# Editing an antibody against a bacterial DUF7662 protein

A helical threonine stood out on this bacterial DUF7662 domain-containing protein, because both chains of the starting antibody Fv met there. Alanine-rich helical surface lay to one side, and an acidic tail to the other. Every structure and binding effect described here was predicted by computation, not measured.

Target: MTSGGRLQERRSLKYIRLAAYLAKQPSDVTRLSMSFPEFEAILGETLPENARFPSWWRNDPRKMHSRAWLTAGWETEGMVGEGERVDFVRRSDGDI

Starting antibody: VH: EVKLLESGPGLVAPSESLSITCTISGFSITSYAVSWIRQPPGKGLEWLGVIYGRGRTAFNSLFKSRLSITRDNSKSQVFLEMDSLQTDDTAMYYCAKLQAMIFLDYWGQGTSVTVSS VL: EIVMTQSPKFMSTSIGDRVNITCKATQNVGFLLTWYQQKPGQSPQALIFLIEVRHTGVPARFTGSGSGTDFTLTINNVKSEDLADYFCLQTEQLPLTFGSGTKLEIK

The predicted pose of the binder on its target:
Amino acid sequence: MTSGGRLQERRSLKYIRLAAYLAKQPSDVTRLSMSFPEFEAILGETLPENARFPSWWRNDPRKMHSRAWLTAGWETEGMVGEGERVDFVRRSDGDI
Amino acid sequence: EVKLLESGPGLVAPSESLSITCTISGFSITSYAVSWIRQPPGKGLEWLGVIYGRGRTAFNSLFKSRLSITRDNSKSQVFLEMDSLQTDDTAMYYCAKLQAMIFLDYWGQGTSVTVSS
Amino acid sequence: EIVMTQSPKFMSTSIGDRVNITCKATQNVGFLLTWYQQKPGQSPQALIFLIEVRHTGVPARFTGSGSGTDFTLTINNVKSEDLADYFCLQTEQLPLTFGSGTKLEIK
């Protein structure tokens, strides 16, 4: 039997903390800026090497990390500065 | 403080229409989706439909032909209309805030609707 | 449509006990699984969202676990105020679907 469900389970649970953090933001907060250390503190582990590339931060619902912030009601505006901060904006509800 | 409060007719005759108002404070209905849910006596919860912050709607296919969800943004009110009620539409009707697409985090107290001759 | 099946349908327990309530989905719902408590005469209240995250004000004796299609709500050290119906909810896809429900009675 494949262990595919186990691998997906680990990846999904990893980003639950991010989704919960973002979902708990007060409704009047519409923009956030987070550094990689802040992101890692929320996740409880280091970001993968690919996070240093702008493409990792695309708002792609097929990727588990992107799905976490998108599902929580946020979109990234991408990396800022020298690529060690990420800006988020509260997304308009109701996208399908 | 988030509040949702349903107001409906209580008693409706069979084949008539139901109209329920959800009055909302503590969040913007243009920023968060509002769902309607019902609970027949002694039974489980049935999701009826949703109106999103941008105004688009979606409905449970079991009820789609009979339902309409609209709103008045200036009054912070969401409206549920259901046509052609029958006795098995007797239920407690709730509106609830949908926190992104994660969960229904705040619910109204519900309004009881009885369909009886 | 994703069907959510709960077990047990009824449970009678004693104060101080540990209770497990399960919810099984016919399709993978990722992490979009929420548990609700509905006390007699009240509307549902969120307990646990995102499988394992306690909602504001929920005591630590409520925990959630599981993944994919199989989920468990655990109530440790049951108290008299835990008398309620419990429901899971999936929000992975429309229509949103609730579990069949579990009625918890306290002896």

Numbering runs sequentially along each chain. Antibody residues are labelled heavy-chain or light-chain, and unlabelled residues belong to the target. Each design was built from and compared with the reference, the best design up to that point.

## The heavy-chain loops and the target's tail

Design 1 changed A to M at heavy-chain position 33, which had no stable target contact. The model suggested that this left affinity where it was. Methionine reached D93 and G94, but apparently gained little from that polar stretch, and the reference stayed.

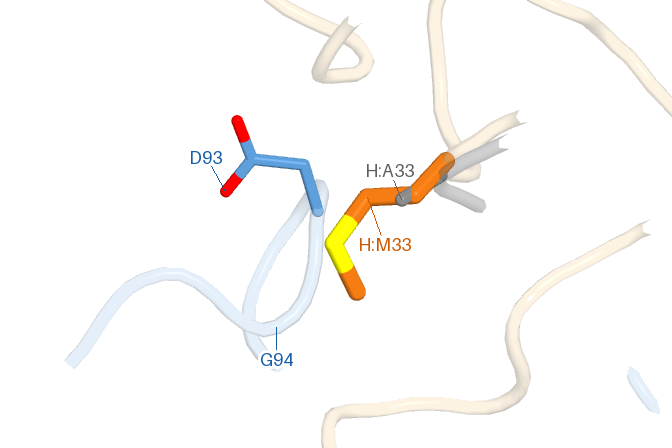
Heavy-chain A to M at position 33 near D93 and G94, with the old side chain gray, the new one orange and target residues blue. The close-ups each come from a single predicted structure, whose polar contacts are dashed; the description keeps to bonds found in a majority of the models.

Design 2 changed A to G at heavy-chain position 100, which rested against A72. Predicted binding improved, making this the reference. Glycine only grazed T71, A72, G73 and G94, while heavy-chain Y32 gained contact with R90 and a hydrogen bond to the S27 backbone. Removing the methyl group may have let the loop settle better.

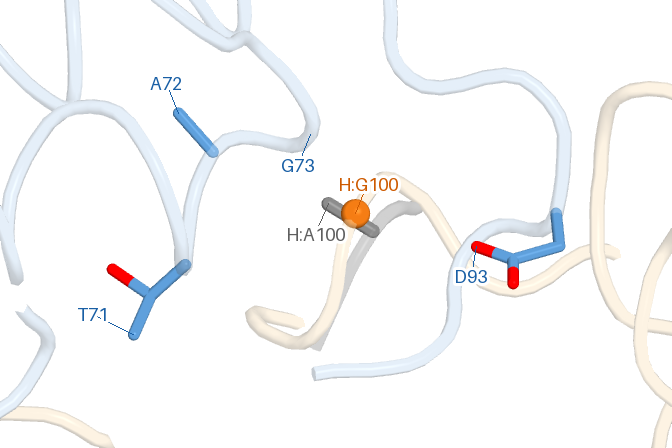
Heavy-chain A to G at position 100, with T71, A72, G73 and D93.

Design 3 changed R to S at heavy-chain position 54, salt-bridged to D93, and L to W at light-chain position 50, which lay against I16, A19 and A20. The pair was predicted to be strongly affinity-reducing and was dropped. No reliable binding geometry emerged. Either the lost charge or tryptophan's bulk against the helix could have been responsible.

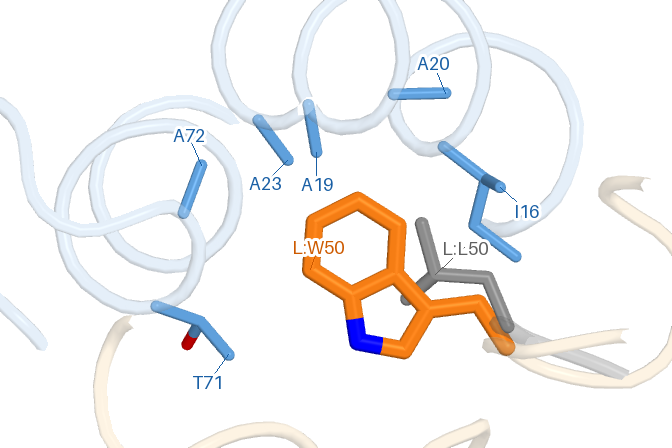
Light-chain L to W at position 50, with I16, A19, A20 and A23.

Design 4 changed T to V at heavy-chain position 30, which skimmed S92, and R to K at heavy-chain position 54, the partner of D93. Together they amounted to a neutral change in modelled binding and were not kept. Valine still skimmed S92. Lysine touched D93 without the salt bridge, so a nearby positive charge may have sufficed.

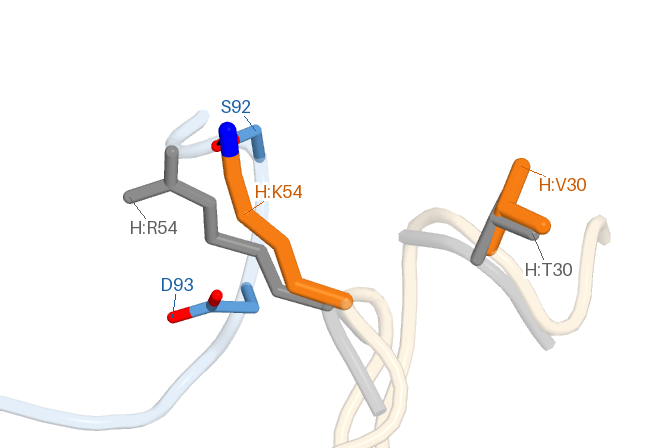
Heavy-chain T to V at position 30 and R to K at position 54, with S92 and D93.

Design 5 changed S to N at heavy-chain position 31, lightly touching R91 and S92, and Y to F at heavy-chain position 52, against D95. Set against the reference, its computed binding was superior, and both edits were carried forward. Asparagine now also brushed D93, while phenylalanine contacted both D93 and D95. The ring may have fitted the tail better without its hydroxyl, though neither edit was tested alone.

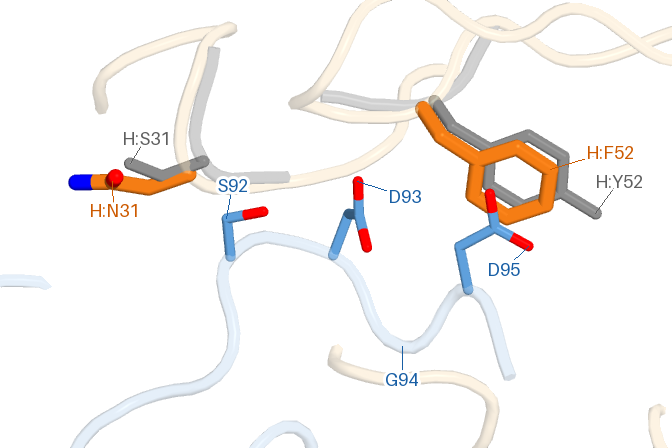
Heavy-chain S to N at position 31 and Y to F at position 52, with S92 through D95.

Design 6 changed G to E at heavy-chain position 53, close to S92 and D93, and R to E at heavy-chain position 56, salt-bridged to D95. With these edits, the antibody was expected to grip far more loosely, and the reference stood. The model could not place it with confidence, plausibly because the glutamates repelled the tail's aspartates.

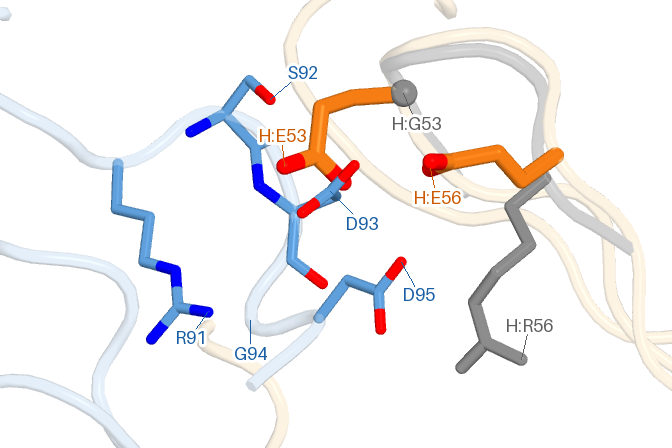
Heavy-chain G to E at position 53 and R to E at position 56, laid onto the earlier design's pose beside R91 through D95.

Design 7 changed G to R at heavy-chain position 53, the same glycine beside S92 and D93. The model suggested lower affinity, so glycine stayed. Arginine hydrogen-bonded to the backbone of R91 and G94, but heavy-chain R54 lost a hydrogen bond to S92. Neither charge had helped here, hinting that the turn needed glycine's small size or flexibility.

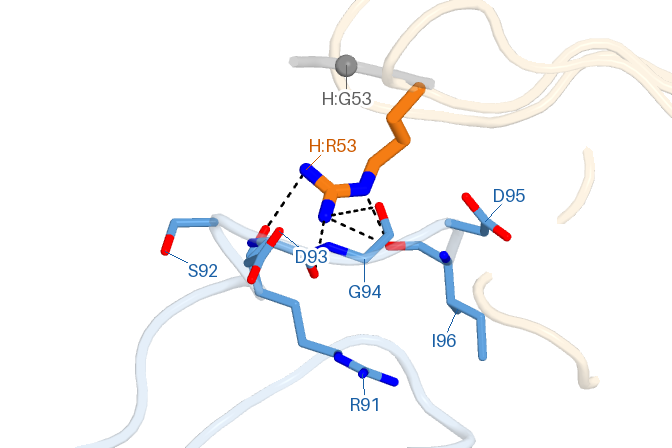
Heavy-chain G to R at position 53, with R91 through I96.

## Around T71 and the neighbouring helix

Design 8 changed M to R at heavy-chain position 101, which touched G94 and shared a backbone hydrogen bond with T71. It also changed E to L at light-chain position 52, which grazed L13 and I16. Predicted binding improved greatly, and this became the reference. Arginine kept the backbone bond, lay along T71, G94 and I96, and hydrogen-bonded to the G94 backbone, while leucine settled against I16. Bridging helix and tail may have helped, as may giving I16 a nonpolar partner.

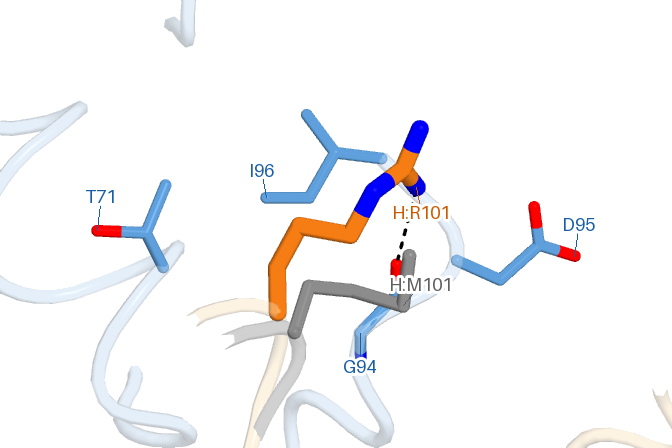
Heavy-chain M to R at position 101, with T71, G94, D95 and I96.

Design 9 changed I to R at heavy-chain position 102, seated against T71 and A72, and F to I at light-chain position 49, which brushed K24. The pair was modelled as strongly affinity-reducing and was discarded. The complex had no dependable arrangement. Burying a charge against a largely nonpolar patch was one plausible cause.

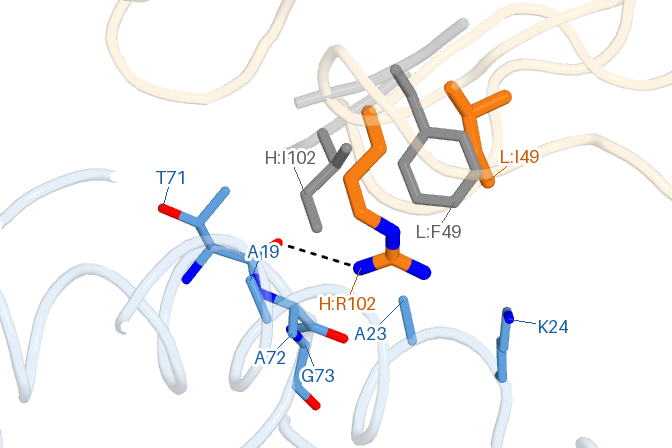
Heavy-chain I to R at position 102 and light-chain F to I at position 49, with A19, A23, K24, T71 and A72.

Design 10 changed G to K at heavy-chain position 100, tucked near T71 through G73 and the tail, and E to V at light-chain position 92, salt-bridged to R67. This was a large predicted downgrade and was not kept. No trustworthy pose was found. Lysine may have crowded a spot where glycine had outperformed even alanine, and valine could not pair with R67.

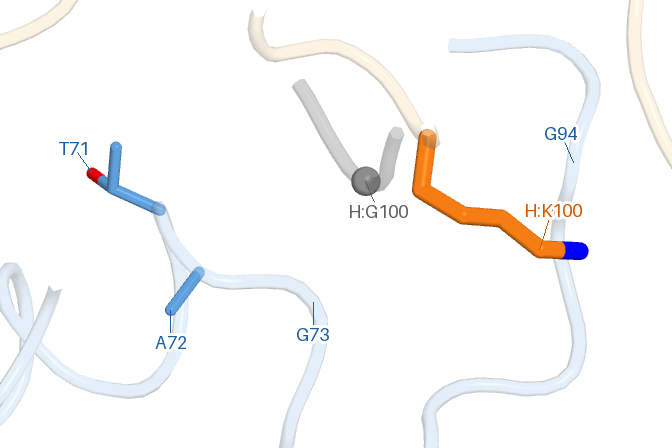
Heavy-chain G to K at position 100, with T71, A72, G73 and G94.

Design 11 changed F back to Y at heavy-chain position 52, against D93 through D95, and R to L at heavy-chain position 101, which spanned T71 and the tail. Its computed binding was far inferior to that of the reference, which remained. Leucine kept the T71 backbone bond but lost the hydrogen bond to G94. Tyrosine no longer touched G94, and heavy-chain G53 and R54 lost their backbone bonds to D93. Nonpolar contact apparently could not replace this network.

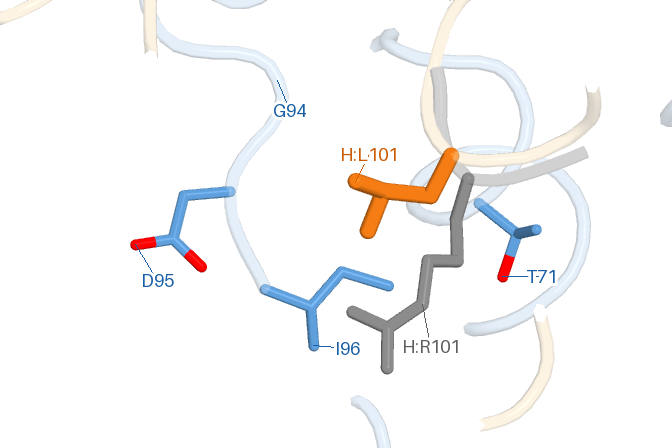
Heavy-chain R to L at position 101, with T71, G94, D95 and I96.

## The aspartates and the helical face

Design 12 changed R to L at heavy-chain position 54, paired with D93, and L to S at light-chain position 32, against T71. The antibody was then expected to hold far more loosely, and both edits were dropped. Leucine merely brushed S92, serine scarcely reached T71, and heavy-chain R101 lost G94. Losses at both tail and helix could have contributed.

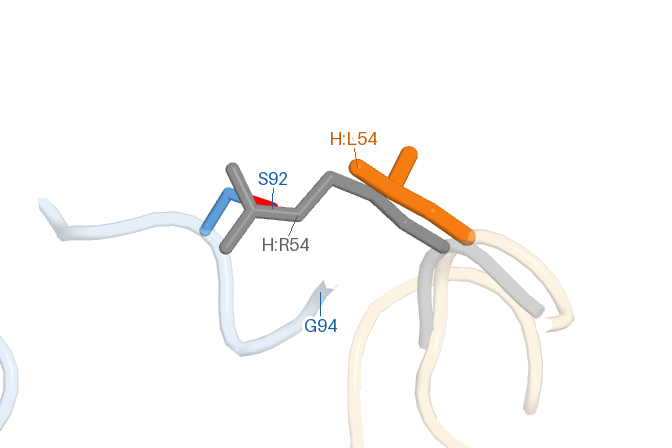
Heavy-chain R to L at position 54 near S92 and G94, with the old antibody laid onto the new pose.

Design 13 changed R to T at heavy-chain position 56, salt-bridged to D95, and N to D at light-chain position 28, which grazed Q8. The model suggested lower affinity, leaving the reference in place. Threonine hydrogen-bonded to D95, probably a poor substitute for the charge pair, and the new aspartate made no lasting contact.

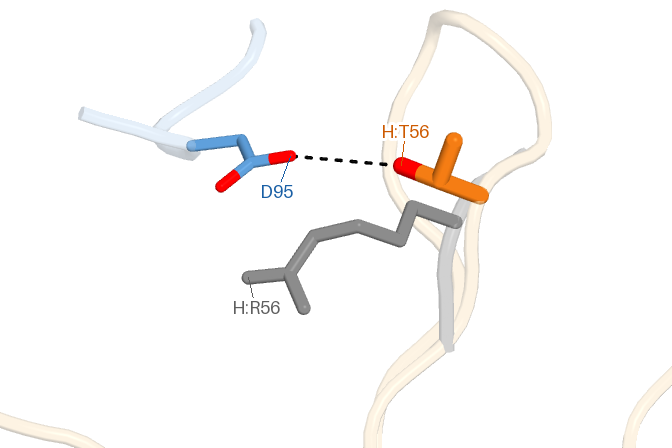
Heavy-chain R to T at position 56, with D95.

Design 14 changed F to Y at heavy-chain position 52, against the tail, and I to F at heavy-chain position 102, against T71 and A72. Predicted binding weakened sharply, and neither edit was kept. The new phenylalanine also reached A19 and A23, but heavy-chain R54 lost its salt bridge and heavy-chain R101 lost G94. Either the larger ring or the restored hydroxyl may have disturbed the hold on the tail.

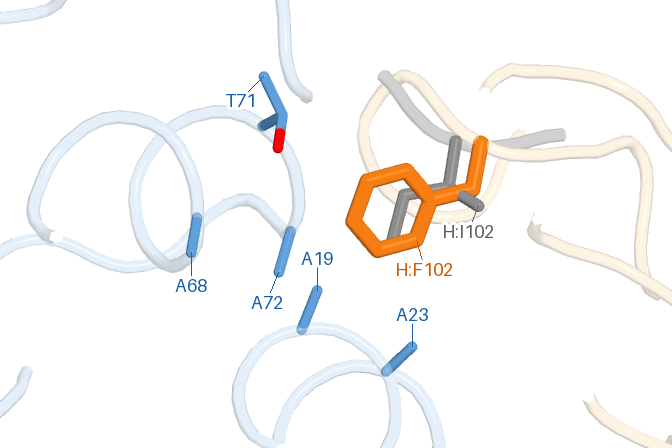
Heavy-chain I to F at position 102, with A19, A23, A68, T71 and A72.

Design 15 changed F to Q at light-chain position 31, which lay against I16, M64 and A68. The edit was computed to be affinity-neutral, so phenylalanine stayed. Glutamine retained only I16, and heavy-chain R54 lost its salt bridge. New heavy-chain contacts with S27 and R90 may have compensated, but the contacts gave no clear explanation.

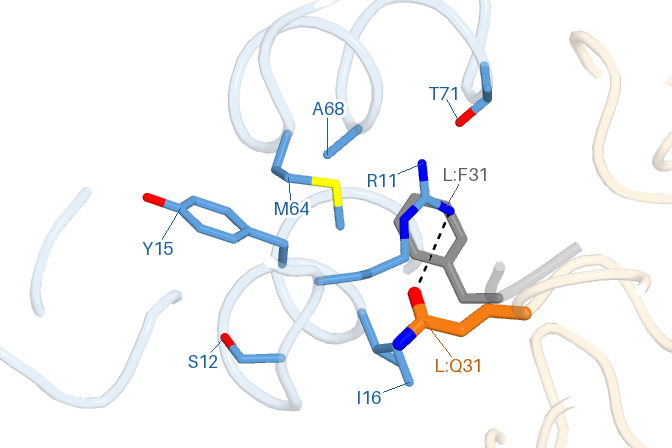
Light-chain F to Q at position 31, with I16, M64, A68 and T71.

Design 16 changed R to H at heavy-chain position 101, spanning T71, G94 and I96, and L to V at light-chain position 50, against A19 and A20. The pair was a large downgrade in modelled binding and was set aside. Histidine kept the hydrogen bonds to T71 and G94 but lost arginine's packing, while valine touched I16 instead of the alanines. Both side chains may have been too short.

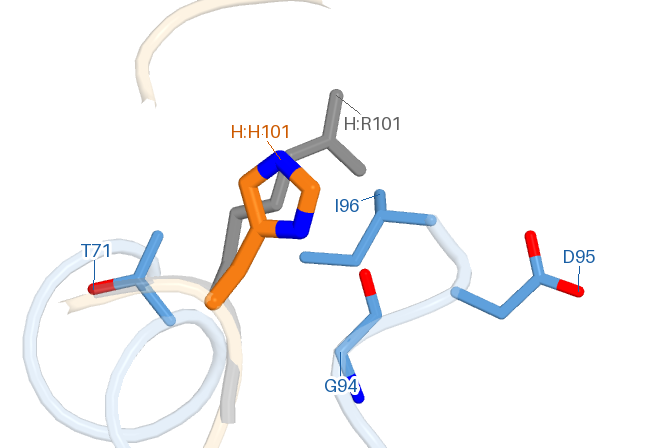
Heavy-chain R to H at position 101, with T71, G94, D95 and I96.

## The whole interface

Design 8 was the best overall, with a confidently modelled interface and far better predicted binding than the start. It carried heavy-chain N31, F52, G100 and R101, and light-chain L52.

Final antibody: VH: EVKLLESGPGLVAPSESLSITCTISGFSITNYAVSWIRQPPGKGLEWLGVIFGRGRTAFNSLFKSRLSITRDNSKSQVFLEMDSLQTDDTAMYYCAKLQGRIFLDYWGQGTSVTVSS VL: EIVMTQSPKFMSTSIGDRVNITCKATQNVGFLLTWYQQKPGQSPQALIFLILVRHTGVPARFTGSGSGTDFTLTINNVKSEDLADYFCLQTEQLPLTFGSGTKLEIK

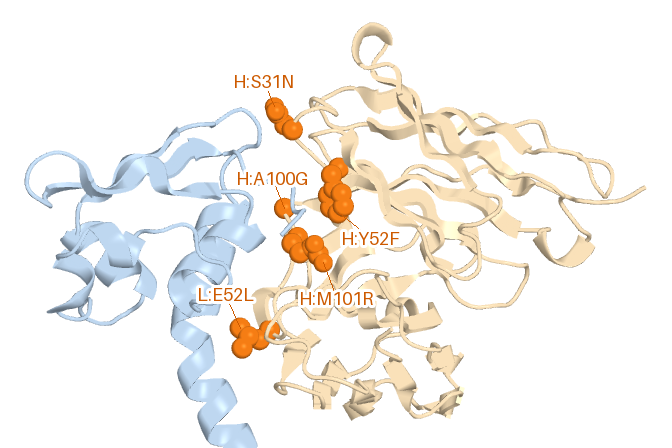
The final complex, with the target pale blue, the antibody pale orange and side chains that differ from the start as orange spheres.

At the acidic tail, the predictions favored positive charge: heavy-chain R54 facing D93, with lysine tolerated, and heavy-chain R56 facing D95. They also favored heavy-chain F52 along the tail and the long heavy-chain R101 linking it to T71. Heavy-chain positions 53 and 100 did best as glycine.

On the helices, they favored medium-sized aliphatic side chains: heavy-chain I102 and light-chain L32 at T71, light-chain L50 at A19 and A20, and light-chain L52 at I16. Light-chain E92 paired with R67, while light-chain position 31 accepted a polar residue.

Many of these preferences came from paired edits and so remained inferences. Taken together, the predictions argued against acidic residues facing the tail, long side chains at either glycine, and extra bulk or charge at heavy-chain position 102 and extra bulk at light-chain position 50.